# Side-chain edits in a minibinder against a RelE/ParE family toxin

The target was a type II toxin-antitoxin system RelE/ParE family toxin from Actinomycetes.

Target sequence: MRDYQTVLTAAALRSLRSVPPRVAEPLVAFIFGSLADAPRRRGKPLQRELEGRWSARRGDYRIVYRLDEDTKTMCLLKIDHRADMYRPR

Starting binder sequence: EKEEIKKFKALQKEVVKKQKEKEKKGKKLSIEELLSIAKKYGFGYSSEGSWVIILVLKHILKKLQ

Co-folded model of the target and the binder:
Amino acid sequence: MRDYQTVLTAAALRSLRSVPPRVAEPLVAFIFGSLADAPRRRGKPLQRELEGRWSARRGDYRIVYRLDEDTKTMCLLKIDHRADMYRPR
Amino acid sequence: EKEEIKKFKALQKEVVKKQKEKEKKGKKLSIEELLSIAKKYGFGYSSEGSWVIILVLKHILKKLQ
């Protein structure tokens, strides 16, 4: 079993502030549950300028995270709304 | 980012410890107590943003207890 300790950065916490609270609850439950249980299976590795990061989708949101196998840590970097993927930022 | 990870892990450890102490008395950590601990480790927010850290801490307690 891959028991990853879930850690959130300040940026990830700030991302969650933009999410409606009732949507945020199941999103956080997914992060600490299914995603943390199998982050490599539930997500996809990102490439190029984002190499070393991972992305998983839940509903209208994309969760960006990094995995550290030495410490067994899943570090959440940010949460993006799917519509924001098409806007320049 | 390395220091944020250390602080978050320390926050997690203290919240779990304090919750176990409360459970011996048949109680749970209050929202105010959770926020106080979060501020100690640098995760304090204005009242507008405080619900986020509370949500996160409740899931940590659910998973570890």

All structures and effects on binding described here were predicted computationally, and none was measured in a laboratory.

## Isoleucine 5 to valine, glutamine 12 to proline, glycine 49 to glutamine, leucine 55 to isoleucine

In the starting binder, Ile5 lay against target Val7 and Cys75, Gln12 hydrogen-bonded to target Gln5, Gly49 grazed target Arg17, and Leu55 covered target Ala24, Glu25 and Val28. The predicted effect of editing all four was strongly negative. No reliable binding arrangement emerged. Proline may have disrupted the binder's first helix, although its effect was not isolated.

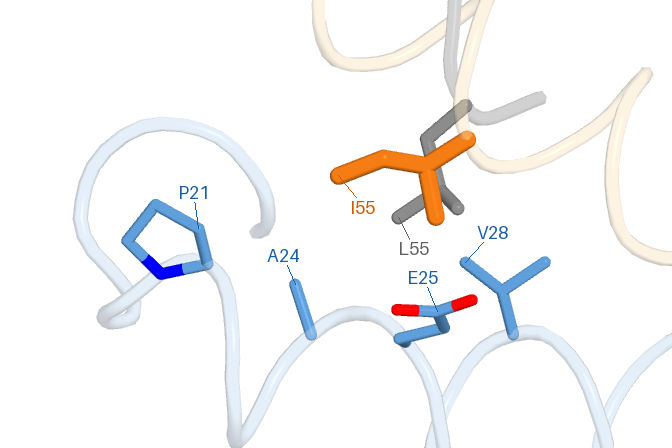
Leucine 55 to isoleucine near target Ala24, Glu25 and Val28, with the old side chain gray, the new orange and target residues blue. Only one of the repeated predictions is pictured each time, with dashes for its possible hydrogen bonds; the text follows the consensus of the predictions, so the two can differ.

## Phenylalanine 43 to tyrosine, isoleucine 60 to valine

Binder Phe43 rested on target Leu13, and Ile60 on target Phe32. The modelled interface improved, making this variant the running best. Both replacements kept those contacts, while binder Lys63 gained a salt bridge to target Asp37, so the benefit may have been indirect.

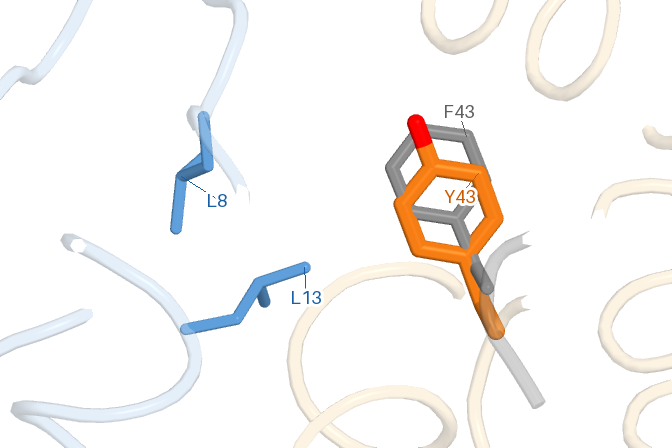
Phenylalanine 43 to tyrosine beside target Leu8 and Leu13.

## Isoleucine 5 to leucine, phenylalanine 8 to histidine, glutamine 12 to methionine, serine 46 to threonine

Binder Ile5 and Phe8 together covered target Val7, Leu8 and Cys75. Gln12 hydrogen-bonded to target Gln5 and the Thr6 backbone, and Ser46 brushed target Arg17. The calculation heavily disfavored this variant. The binder could not be placed with confidence, perhaps because three contacts with the target's strands were disturbed at once.

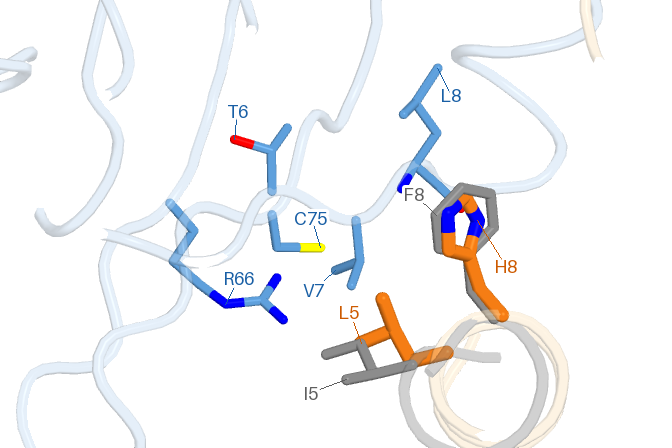
Phenylalanine 8 to histidine and isoleucine 5 to leucine near target Val7, Leu8 and Cys75.

## Histidine 59 to phenylalanine

His59, in the binder's third helix, contacted target Val28, Ala29 and Phe32. Predicted binding was essentially unchanged with phenylalanine, and the edit was not kept. The new ring also reached target Glu25, but the extra contact apparently added little.

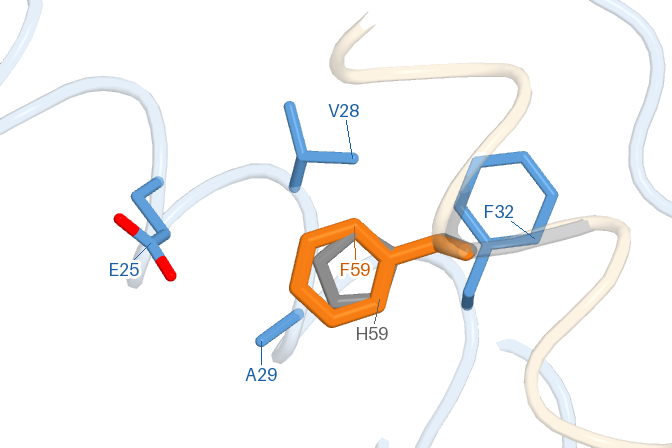
Histidine 59 to phenylalanine beside target Glu25, Val28, Ala29 and Phe32.

## Leucine 55 to glutamine

Binder Leu55 sat against Ala24, Glu25 and Val28 on a target helix. Glutamine was predicted to weaken binding. It only skimmed target Glu25 and Val28, suggesting that a polar amide could not replace leucine's hydrophobic packing.

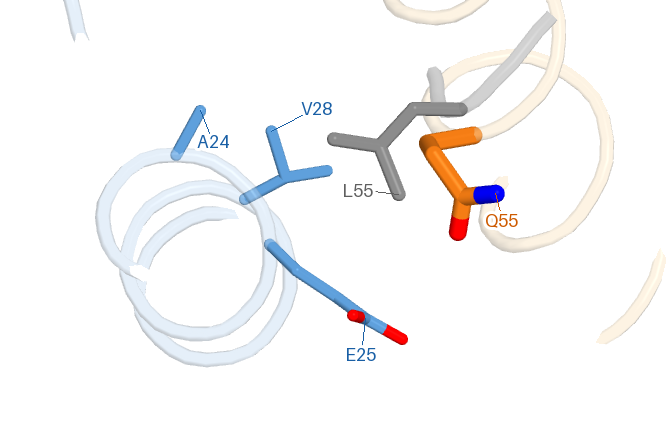
Leucine 55 to glutamine facing target Ala24, Glu25 and Val28.

## Glutamate 1, glutamate 4 and lysine 9 to arginine, lysine 63 to threonine

Binder Glu1 paired with target Arg66, Glu4 hydrogen-bonded to the backbone of target Ala10, and Lys9 contacted target Gln5, Val7 and Thr73. Lys63 formed salt bridges with target Asp3 and Asp37 and engaged Phe32. The modelled interface deteriorated sharply. Binder Arg9 hydrogen-bonded to target Gln5, Thr71 and Thr73, but the other three replacements made no lasting contact. The lost salt bridges probably contributed.

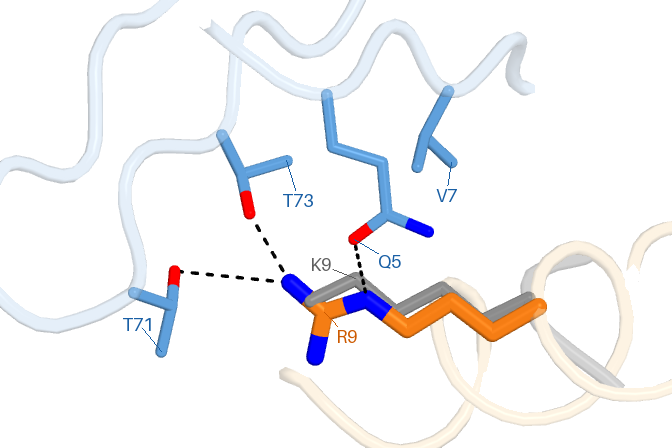
Lysine 9 to arginine among target Gln5, Val7, Thr71 and Thr73.

## Lysine 63 to arginine

Besides bridging the two target aspartates, binder Lys63 leaned on target Phe32 and hydrogen-bonded to its backbone. Arginine had a positive predicted effect and entered the running best. It made the same contacts, which therefore did not explain the gain, though its broader charged group may have suited the aspartates better.

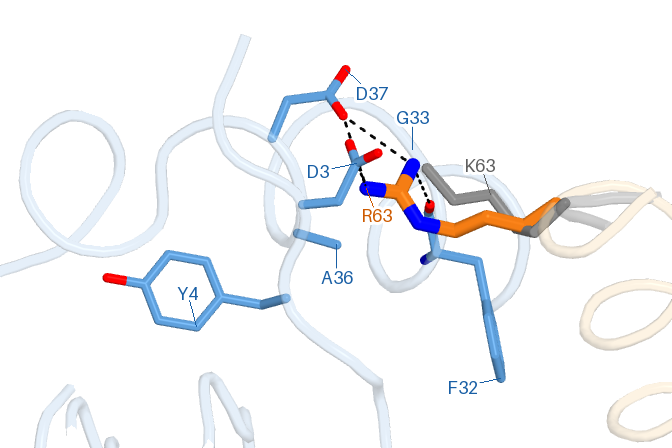
Lysine 63 to arginine near target Asp3, Phe32 and Asp37.

## Glycine 49 to aspartate

Gly49, in the binder's third helix, scarcely reached target Arg17. The predicted effect of aspartate was neutral, so glycine stayed. A salt bridge to that arginine formed, but the cost of drawing both charges away from water may have offset it.

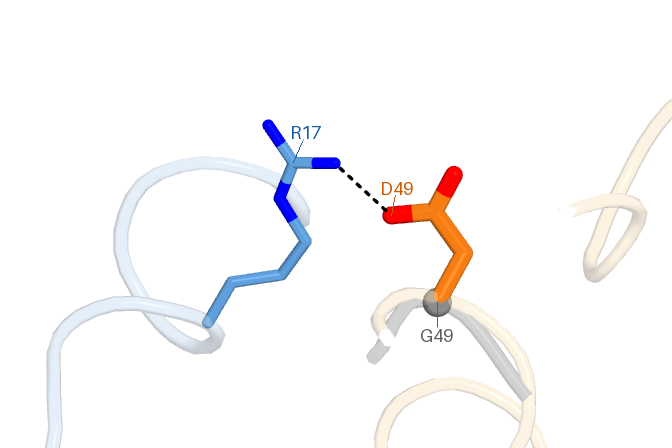
Glycine 49 to aspartate beside target Arg17.

## Valine 56 and arginine 63 to isoleucine

Binder Val56 nestled against target Leu8 and Phe32, while Arg63 held target Asp3, Asp37 and Phe32. This pair of edits was disfavored by the calculation. Ile56 added target Val28, whereas Ile63 retained only its packing against target Phe32. Losing the salt bridges was a plausible cause, although crowding at position 56 could not be excluded.

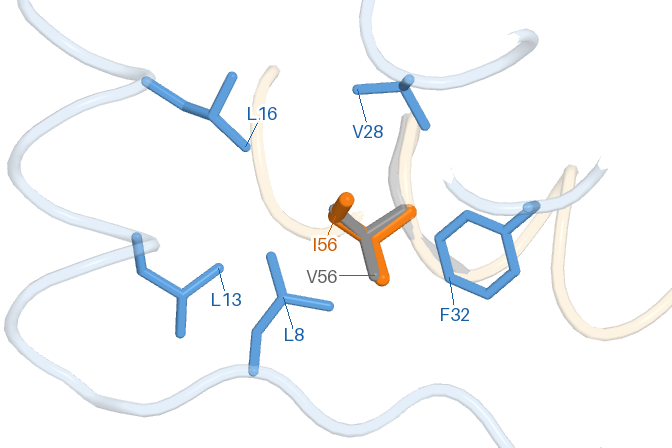
Valine 56 to isoleucine among target Leu8, Val28 and Phe32.

## Lysine 9 to glutamine, arginine 63 to tryptophan

Binder Lys9 lay across target Gln5, Val7 and Thr73, hydrogen-bonding to the last, and Arg63 engaged the target's aspartates and Phe32. Together the edits were predicted to weaken binding. Gln9 hydrogen-bonded to target Gln5 and kept Val7 but lost Thr73, while Trp63 found no stable partner. Either loss could have mattered.

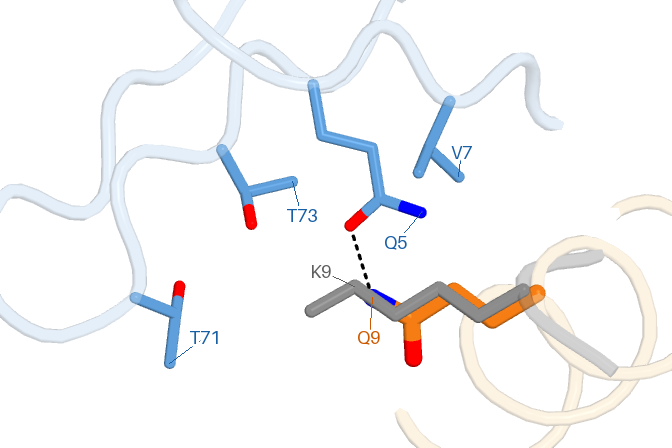
Lysine 9 to glutamine near target Gln5, Val7 and Thr73.

## Phenylalanine 8 to methionine, valine 52 to proline, histidine 59 to asparagine, leucine 61 to isoleucine

Binder Phe8 touched target Val7 and Leu8; Val52 met target Leu13, Leu16 and Arg17; and His59 covered target Val28, Ala29 and Phe32. Leu61 had no consistent target contact. The calculation favored this variant, and all four edits were carried forward.

Met8, Pro52 and Asn59 gave up target Leu8, Leu13 and Ala29, respectively, and Ile61 remained uninvolved, but binder Trp51 gained target Leu16. Proline is often tolerated near the start of a helix and may have helped seat the adjacent tryptophan, although no single edit could be credited.

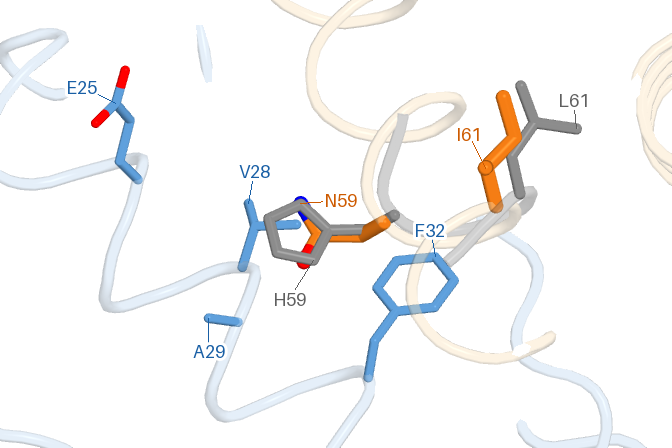
Histidine 59 to asparagine and leucine 61 to isoleucine, with target Val28, Ala29 and Phe32.

## Glutamate 4 to methionine, leucine 55 to isoleucine

Binder Glu4 touched target Thr9 and hydrogen-bonded to the Ala10 backbone, while Leu55 spanned target Ala24, Glu25 and Val28. Here the predicted effect was negative. Met4 merely rested on target Ala10, and Ile55 lost target Ala24. The missing hydrogen bond, isoleucine's different branching, or both may have been responsible.

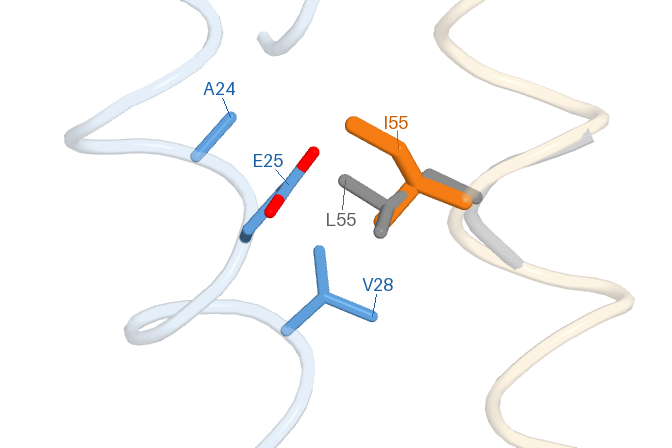
Leucine 55 to isoleucine against target Ala24, Glu25 and Val28.

## Lysine 28 to glutamate, proline 52 to valine, asparagine 59 to histidine, valine 60 to isoleucine

Lys28, in a binder loop, lacked a regular target partner. Pro52 touched target Leu16 and Arg17, Asn59 target Val28 and Phe32, and Val60 target Phe32. With these edits the modelled interface deteriorated. Val52 and His59 regained target Leu13 and Ala29, and contacts at binder positions 28 and 60 were unchanged. Binder Trp51, however, lost target Leu16, again suggesting that the tryptophan's seating mattered.

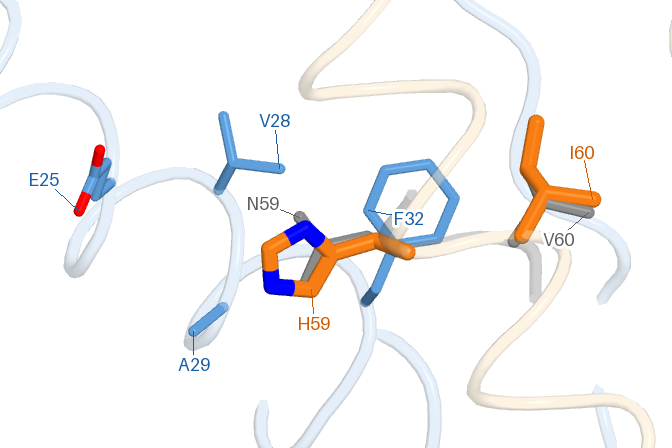
Asparagine 59 to histidine and valine 60 to isoleucine near target Val28, Ala29 and Phe32.

## Lysine 7 to arginine

Lys7, in the binder's first helix, made no persistent contact with the target. The calculation was indifferent to arginine, and lysine was retained. Arg7 was equally unengaged, as expected of a conservative edit outside the interface.

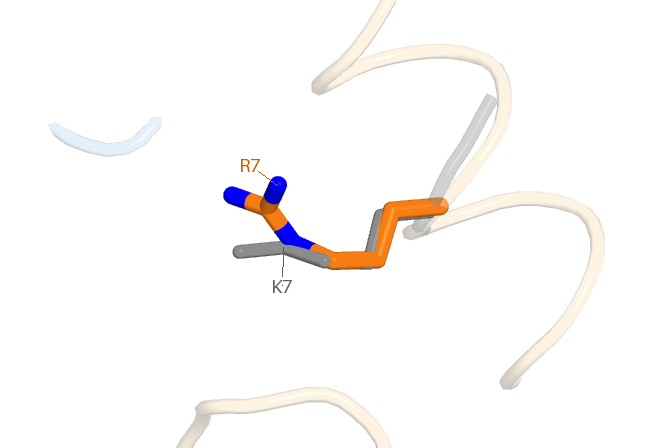
Lysine 7 to arginine, with no target residue close enough to draw.

## Lysine 9 to isoleucine, leucine 55 to methionine

Binder Lys9 lay along target Gln5 and Val7 and hydrogen-bonded to Thr73, while Leu55 covered target Ala24, Glu25 and Val28. Binding was predicted to weaken. Met55 preserved all three contacts, but Ile9 lost target Thr73 and only brushed Gln5 and Val7, making position 9 the likelier cause.

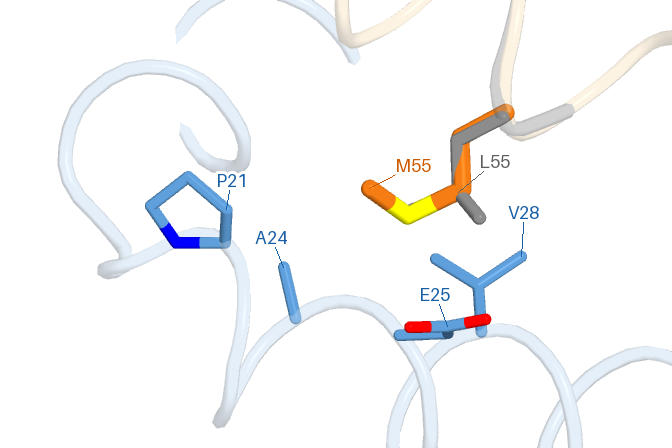
Leucine 55 to methionine beside target Ala24, Glu25 and Val28.

## Methionine 8 to asparagine, glycine 49 to arginine, leucine 55 to glutamine, arginine 63 to threonine

Binder Met8 touched target Val7, Gly49 grazed target Arg17, and Leu55 occupied its helical patch. Arg63 paired with target Asp3 and lay against Phe32. The variant was strongly disfavored by the calculation. Asn8 kept its contact, but Arg49 brought like charge near target Arg17, Gln55 retained only target Glu25, and Thr63 lost the salt bridge. Binder Glu4 also lost target Thr9. Repulsion and poorer packing probably combined.

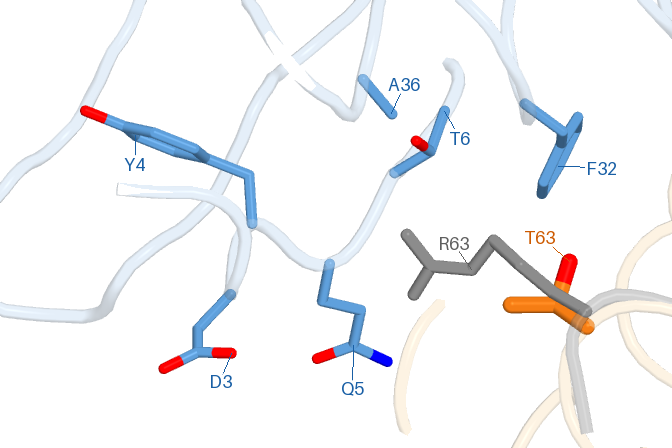
Arginine 63 to threonine near target Asp3 and Phe32.

## What the predictions favored

The best design overall carried phenylalanine 8 to methionine, phenylalanine 43 to tyrosine, valine 52 to proline, histidine 59 to asparagine, isoleucine 60 to valine, leucine 61 to isoleucine and lysine 63 to arginine. Its interface was confidently modelled, and the calculation greatly favored it over the start.

Final binder sequence: EKEEIKKMKALQKEVVKKQKEKEKKGKKLSIEELLSIAKKYGYGYSSEGSWPIILVLKNVIKRLQ

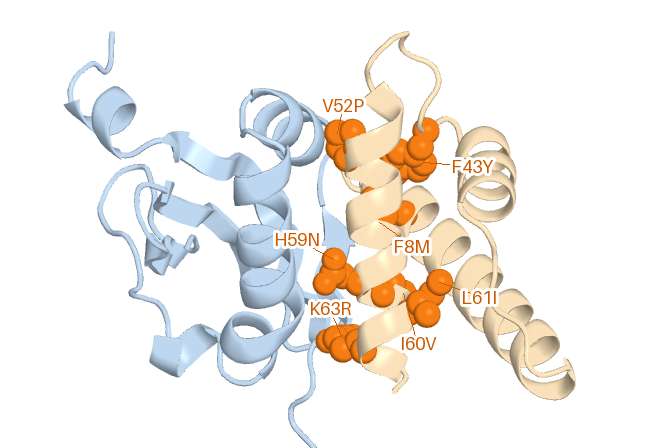
The final complex, with the target pale blue, the binder pale orange and side chains differing from the start as orange spheres.

Along the target's strands, the predictions favored a binder with hydrophobic Ile5 and Met8 over target Val7, flanked by a salt bridge from Glu1 and hydrogen bonds from Glu4, Lys9 and Gln12. These positions were only edited in combination. Across the target's helices, the favored binder offered largely nonpolar packing from Tyr43, Trp51, Pro52, Ile53, Leu55, Val56 and Val60, while position 59 accepted aromatic or polar residues.

Single edits gave the clearest predicted preferences: leucine over glutamine at binder position 55, and arginine over lysine at 63, beside target Asp3 and Phe32. Disfavored combinations suggested avoiding uncharged residues at binder positions 9 and 63, charge reversal at 1 and 4, proline within the first helix, and positive charge near target Arg17. Added contacts alone did not reliably strengthen predicted binding.